The surface covered by this nanobody consisted of two loops, a short helix and some neighboring strand residues of a hemolysin-type calcium-binding repeat-containing protein from Cognatiyoonia sediminum. All structures and binding outcomes described here were predicted, and none was measured.

The target, possibly a single domain of the protein: MLIPLKGIFGDDTLDGGAGADHLFGGAGHDELYGGDDLDRDFLNGGSGSDVLTAGANDHLNGGAGADVFVIPIKADAVVDDYDATQDQLEVLYVVDTAPTLYLENNSEGLSLIAGDETVATFSHGTPIDLSQIKLIAA

The starting nanobody: QVQLQESGGGLVQPGGSLRLSCAASGDISSLYFMGWYRQSPGKQRELVATINKDDYPSHVYSVKGRFTISRENAKNAWYLQMNSLKPEDTGVYYCHAQDSYGRSSWGQGTQVTVSS

The predicted pose of the binder on its target:
Amino acid sequence: MLIPLKGIFGDDTLDGGAGADHLFGGAGHDELYGGDDLDRDFLNGGSGSDVLTAGANDHLNGGAGADVFVIPIKADAVVDDYDATQDQLEVLYVVDTAPTLYLENNSEGLSLIAGDETVATFSHGTPIDLSQIKLIAA
Amino acid sequence: QVQLQESGGGLVQPGGSLRLSCAASGDISSLYFMGWYRQSPGKQRELVATINKDDYPSHVYSVKGRFTISRENAKNAWYLQMNSLKPEDTGVYYCHAQDSYGRSSWGQGTQVTVSS
């Protein structure tokens, strides 16, 4: 099976659109968008400082470098390699009042909850600093 | 090169309290996260609470309101005050530190047993 390569060098912008997609940024500072559908996409930033914007059920890997994970409040995403000392986490919400954030251990890992919605799940034991999480009104 | 040593574990009845202490030594100047993890038999080690270099705490939901992480500014130490202990809090508690380069250090663990 060949892995799709959409951006190899330079600063790329990749948009998966509809359907289940595999996006690879490669080297450089890339912007990857999973799309506005319910299909699970796989976003891999590669090397460099990348921005990965999740859609519903998406699976994110920032790769090397300081990356930004942009995750809608209802995404229920999976983030494989979050590192709070390098990466940033931005949670997008659409209501009038910013939701309260919680951390919950479960069988899949450590989940970030906003109100009653699962934003993302991280590997078990991932250190998370709630003060570093930016809440952004969409 | 950060060395961590836990203390304060023990046996306690449900509803009781314990205070865990973690003393850090070595190359501690770049520590960013200081925290507590626990491991119950047959389960994976799980996050309990963290405190960052600016003294901002984060607690997991199951301990919120019962456990409090804190740090002593001058002593290179952090603590977990555990109140209203329940049998499900039983496990080995590990202090943890992570520096600004992402490097982790762990203590050897201290047993907490909550039994009726």
């Amino acid at each position: 099976m060949l892995i799709p390569l959409k951006g190899i060098f330079g600063d790329d912008t990749l948009d998966g659109g509809a359907g289940a997609d595999h996006l690879f940024g490669g080297a450089g500072h890339d912007e990857l968008y999973g799309g506005d559908d319910l299909d699970r996409d796989f976003l891999n930033g590669g090397s460099g400082s990348d921005v990965l914007t999740a859609g519903a059920n998406d699976h994110l890997n920032g790769g090397a470098g300081a990356d930004v994970f942009v995750i809608p409040i209802k995404a229920d995403a999976v983030v494989d390699d979050y590192d709070a000392t390098q990466d940033q986490l931005e949670v997008l919400y659409v209501v009038d009042t910013a939701p309260t954030l919680y951390l919950e251990n479960n069988s899949e890992g450590l989940s970030l909850i906003a109100g009653d919605e699962t934003v993302a799940t991280f590997s078990h034991g991932t250190p998370i600093d709630l003060s570093q999480i930016k809440l952004i009104a969409a | 090169q950060v060395q961590l040593q836990e203390s304060g574990g023990g046996l306690v009845q449900p509803g009781g309290s314990l205070r865990l202490s973690c003393a850090a030594s070595g190359d501690i100047s770049s520590l960013y996260f200081m925290g507590w993890y626990r491991q119950s038999p047959g389960k994976q080690r799980e996050l309990v609470a963290t405190i960052n270099k600016d003294d901002y705490p984060s607690h997991v939901y199951s301990v919120k309101g019962r456990f409090t992480i804190s740090r002593e500014n001058a002593k290179n130490a952090w603590y977990l005050q555990m109140n209203s202990l329940k049998p499900e809090d039983t496990g080995v508690y590990y202090c943890h530190a992570q520096d600004s380069y992402g490097r982790s250090s762990w203590g050897q663990g201290t047993q907490v047993t909550v039994s009726s």

Residues were numbered sequentially along each chain, not by an antibody scheme. The binder's CDR2 lay along target I128 to S131, CDR1 reached target A84, T85, P127, D129 and Q132, and the framework met target Y102, L103, N105, L110, H124 and G125. Each variant was made from the running best and compared with it.

The first mutation, T50M, replaced a CDR2 threonine that hydrogen-bonded to the backbone of target I128. Predicted binding was greatly reduced. Methionine rested against target P127, I128 and D129 without that bond, and binder Y32 lost its hydrogen bond to target Q132. Extra packing apparently could not replace a well-placed hydroxyl.

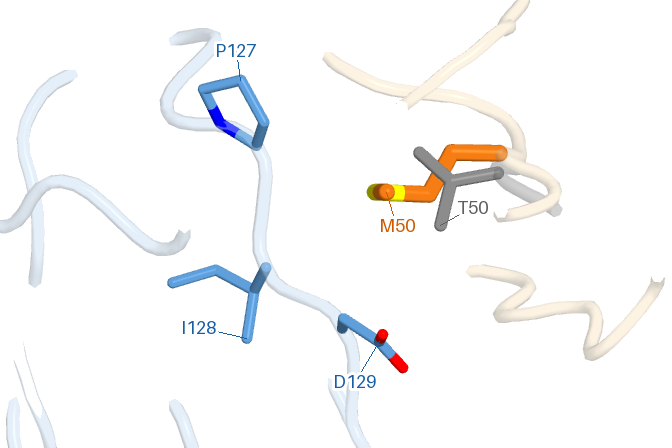
T50M beside target P127, I128 and D129, with the old side chain gray, the new one orange and target residues blue. Only one of the repeated predictions is pictured each time, with dashes for its possible hydrogen bonds; a bond that most other predictions lack is treated as absent in the text.

Y32I changed the CDR1 tyrosine that lay against target T85 and hydrogen-bonded to Q132. Computed binding went down sharply. No reliable pose emerged, so the cause stayed uncertain, though isoleucine's branching next to the backbone may have suited the loop poorly.

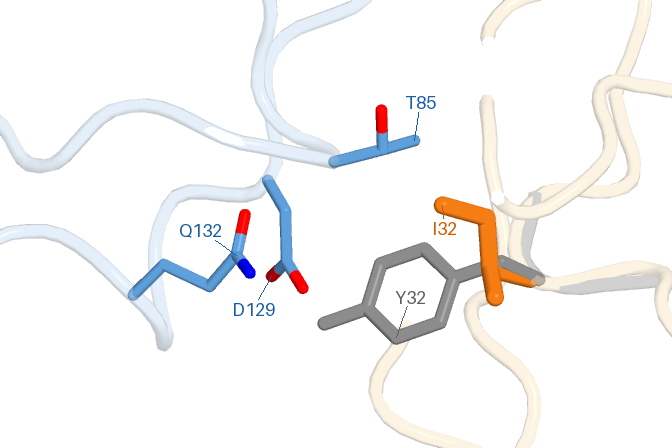
Y32I laid onto the earlier design's pose, near target T85, D129 and Q132.

D55G removed a CDR2 aspartate that had no consistent contact with the target. Predicted binding improved, and the variant became the running best. Glycine made no lasting contact either, so contacts did not explain the gain. It may have eased a turn or removed an unfavorable charge near an acidic target.

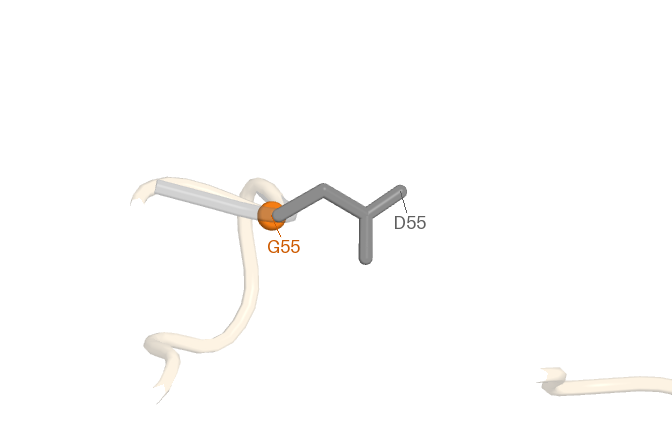
D55G, with no target residue close enough to be drawn.

Next door in CDR2, Y56A shortened a tyrosine that leaned on target S131. Computed binding fell steeply. Alanine only grazed S131, suggesting that this position needed enough bulk to cover the helix.

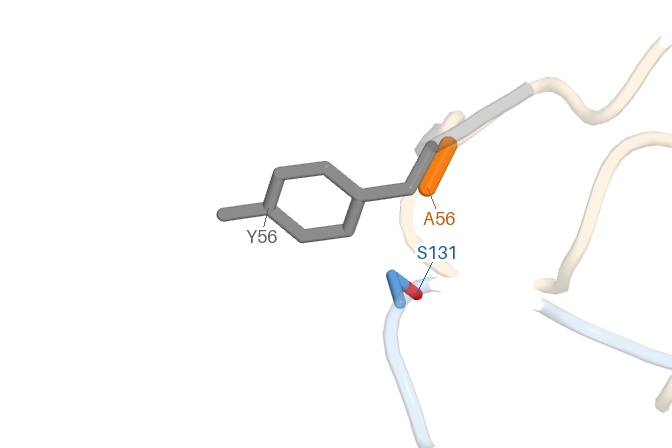
Y56A beside target S131.

Y56E exchanged the same tyrosine over target S131 for glutamate. Predicted binding was much reduced. Glutamate reached S131 and hydrogen-bonded to it, but sat near the negative charge of target D129, while binder N52 lost its own bond to S131. Repulsion and the disturbed bonding probably outweighed the new contact.

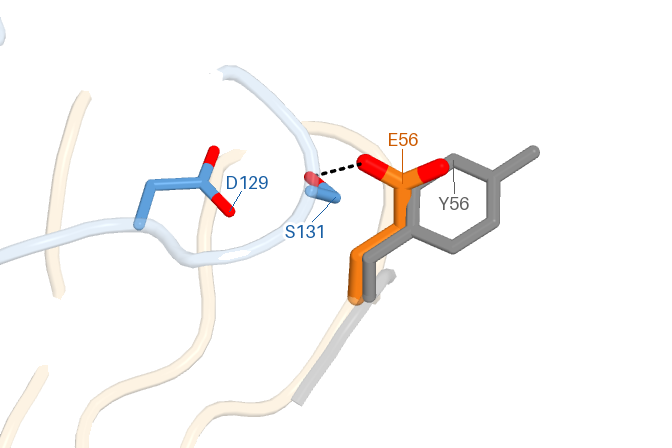
Y56E with target D129 and S131.

In CDR3, G102I added a side chain where glycine had just brushed target T85. The result was a large drop in computed binding. The binder could not be placed with confidence; perhaps a rigid, branched hydrophobe was a poor match for this loop and its polar surroundings.

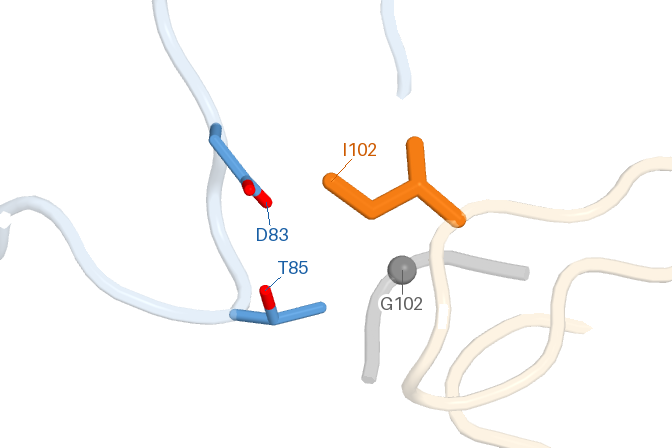
G102I near target D83 and T85.

N52L replaced the CDR2 asparagine that sat against target D129 and hydrogen-bonded to both D129 and S131. Predicted binding was strongly reduced, and no dependable pose remained. Leucine resembles asparagine in size but has no side-chain donor or acceptor, so the polar amide was probably what mattered.

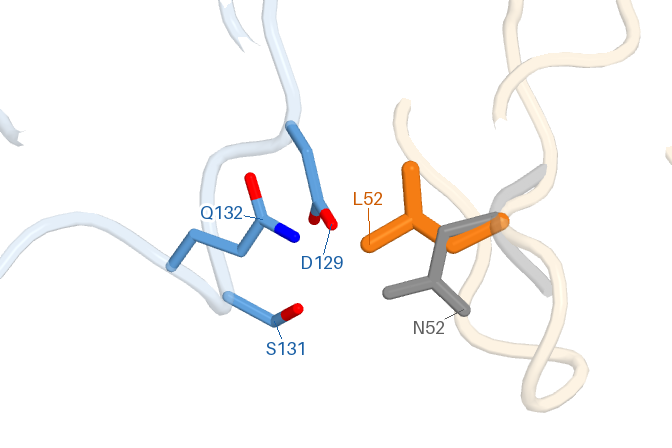
N52L overlaid on the earlier design's pose, with target D129, S131 and Q132.

F33I altered the CDR1 phenylalanine that covered target A84, P127, I128 and D129. Computed binding went up, and F33I joined D55G in the running best. Isoleucine kept the contacts from P127 to D129 but gave up A84, and binder Y37 lost its hydrogen bond to the backbone of target G125. Those losses did not explain a gain, although a smaller hydrophobe may have fitted the loop more comfortably.

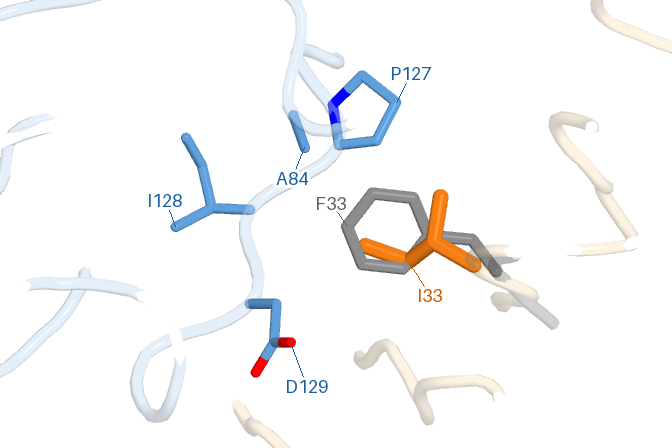
F33I among target A84, P127, I128 and D129.

Q98V substituted valine for a CDR3 glutamine resting on target T85. Predicted binding dropped markedly. Valine had no stable contact with the target, and the binder shifted position. Glutamine's reach toward T85 may have helped to hold the original orientation.

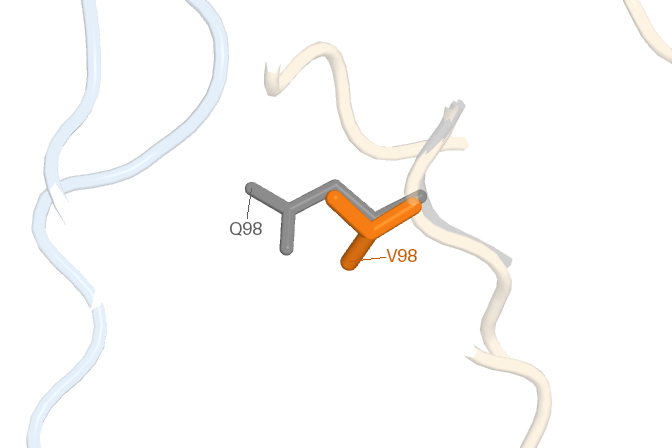
Q98V with the old binder laid onto the new pose and no target residue near enough to draw.

Y32R+G102R placed arginines where the tyrosine touched target T85 and the glycine skimmed D83 and T85. Computed binding went far down. Binder R32 still met T85, R102 formed a salt bridge with target D83 and a hydrogen bond to the D81 backbone, and binder Y37 regained its bond to target G125. These attractive contacts did not account for the loss, and this variant alone could not assign it to either mutation.

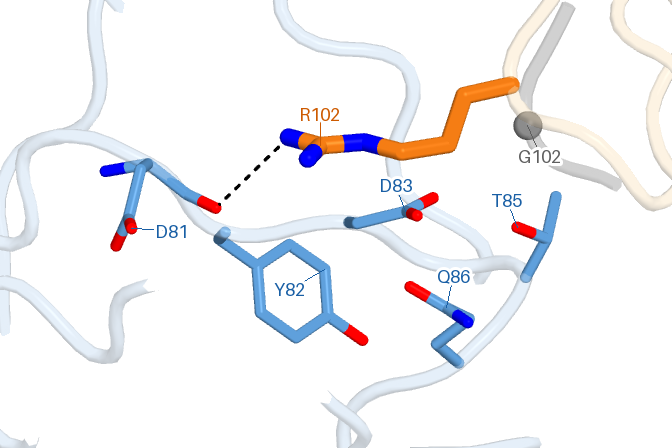
G102R with target D81, Y82, D83, T85 and Q86.

Y56I+S58T changed two CDR2 residues: the tyrosine on target S131, and a serine that touched target L130 and hydrogen-bonded to its backbone. Predicted binding was improved, and both mutations were carried forward. Binder I56 still covered S131, while T58 preserved both the bond and the packing at L130. The pair may have fitted the helix more snugly while retaining nonpolar bulk and a hydroxyl, but neither mutation could be credited alone.

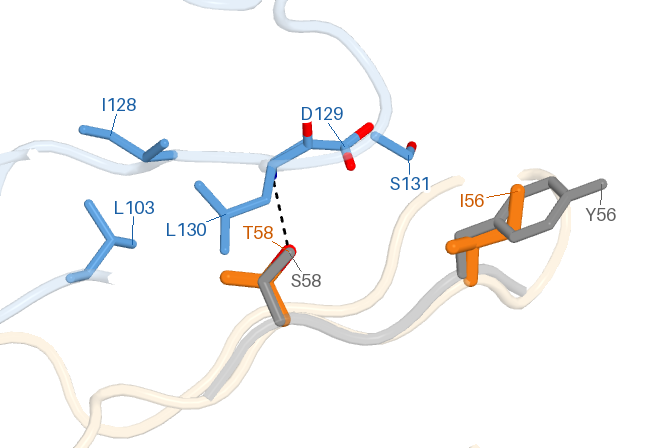
Y56I+S58T with target L103 and I128 to S131.

I33L+D99E combined a swap at the isoleucine lying on target P127, I128 and D129 with a lengthening of a CDR3 aspartate that scarcely reached T85. Computed binding was essentially unchanged. Both new residues kept the old contacts, and binder Q98 additionally touched target P127. Position 33 seemed to accept either aliphatic shape, though opposing effects of the two mutations could not be excluded.

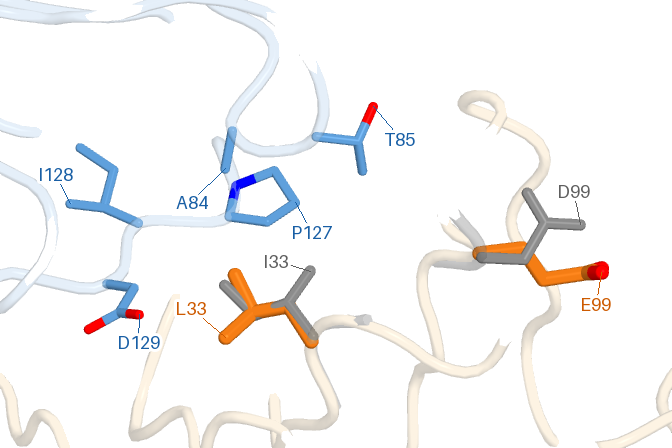
I33L+D99E near target A84, T85, P127, I128 and D129.

G102K put lysine in place of the CDR3 glycine at the fringe of target D83 and T85. Predicted binding stayed about level, so glycine was retained. Lysine made a salt bridge with D83 and a hydrogen bond to target Q86. Such bonds at an interface edge may only repay the cost of shedding water and immobilizing a flexible side chain.

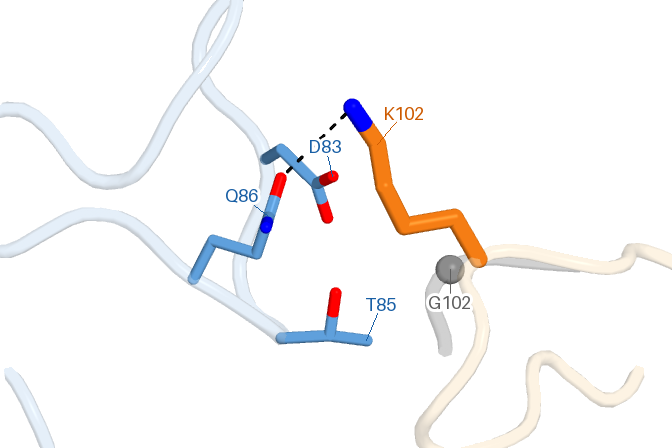
G102K with target D83, T85 and Q86.

Y32L returned to the CDR1 tyrosine, which in the running best rested only on target T85. Computed binding hardly moved, and the tyrosine stayed. Leucine maintained that contact, suggesting that the aromatic ring was dispensable here. The contrast with Y32I could reflect leucine's more distant branch point, or the earlier background, in which tyrosine also bonded to target Q132.

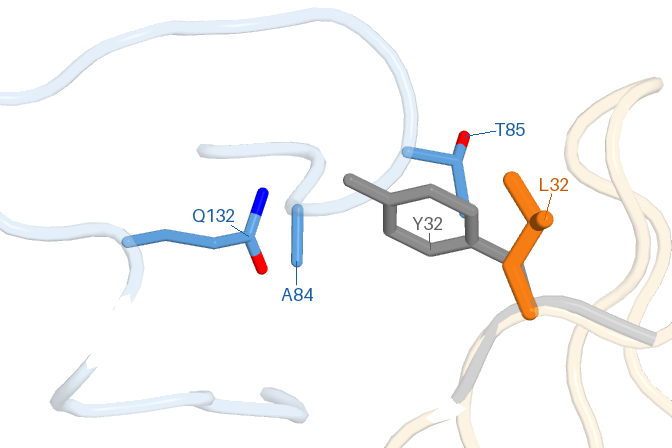
Y32L near target A84, T85 and Q132.

S100G removed a CDR3 serine side chain that had only a glancing contact with target T85. This left predicted binding much the same, and the mutation was not kept. Glycine was just as peripheral, so the hydroxyl had probably contributed little.

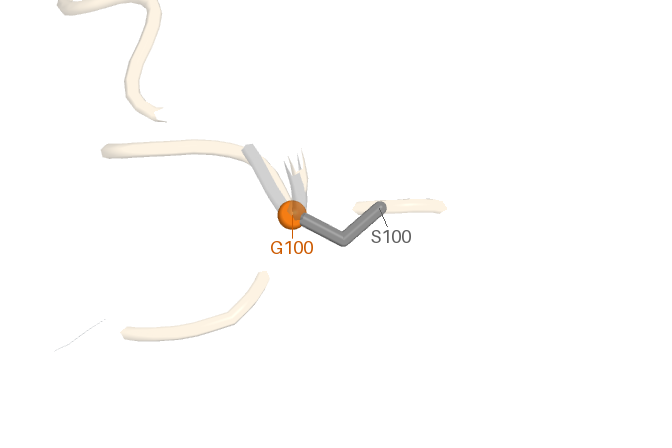
S100G, with no target residue within drawing distance.

T58W introduced tryptophan where threonine nestled against target L130 and hydrogen-bonded to its backbone. Computed binding went down heavily. There was no trustworthy pose to inspect, but the large ring probably crowded a site that had accommodated small hydroxyl-bearing residues.

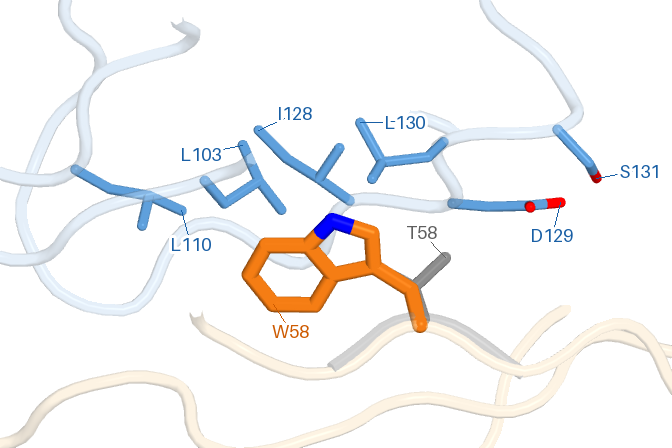
T58W superimposed on the earlier design's pose, with target L103, L110 and I128 to S131.

T58I replaced that threonine, bonded to the target L130 backbone, with a similarly branched nonpolar residue. Predicted binding was greatly reduced. Isoleucine still touched L130 but made no hydrogen bond, and binder I33 lost contact with target P127 and I128, although binder Y32 recovered its packing and bond with target Q132. Taken with serine, threonine and tryptophan at this position, the result pointed to the hydroxyl as the important feature.

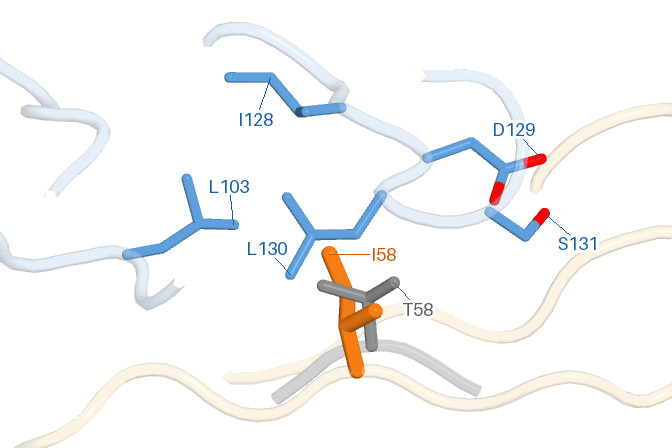
T58I with target L103 and I128 to S131.

The best design overall was F33I+D55G+Y56I+S58T, with a confidently modelled interface and predicted binding greatly improved over the start.

Its sequence: QVQLQESGGGLVQPGGSLRLSCAASGDISSLYIMGWYRQSPGKQRELVATINKDGIPTHVYSVKGRFTISRENAKNAWYLQMNSLKPEDTGVYYCHAQDSYGRSSWGQGTQVTVSS

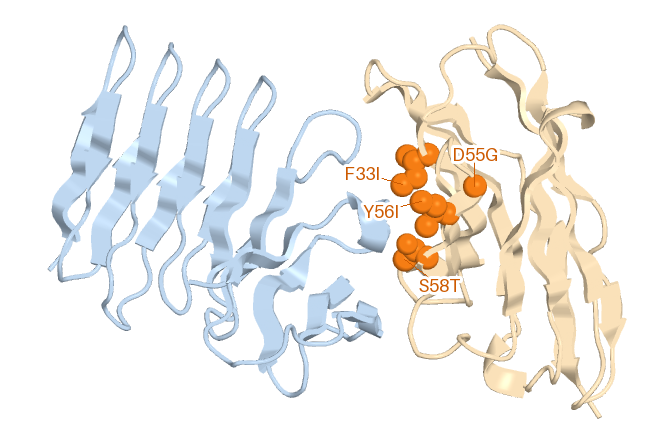
The whole final complex, with the target pale blue, the binder pale orange and side chains that differ from the start as orange spheres.

Above all, the predictions favored small polar CDR2 residues along target I128 to S131: threonine at binder position 50 for the I128 backbone, asparagine at 52 for D129 and S131, and threonine or serine at 58 for the L130 backbone. Around these, they favored a medium aliphatic residue at 33 over target P127 to D129, nonpolar bulk at 56 over S131, glycine at 55, and glutamine at 98 reaching T85. Binder framework residues L47 and Y61 supplied backbone hydrogen bonds to target N105 and L103, but were never varied.

The predictions disfavored hydrophobic replacements at binder positions 50, 52 and 58, a tiny or acidic residue at 56, valine at 98, isoleucine at 32 or 102, and arginines at both of those sites together. New salt bridges to target D83 came with no gain in computed binding, whereas every improvement preserved the hydrogen-bonding side chains at 50, 52 and 58.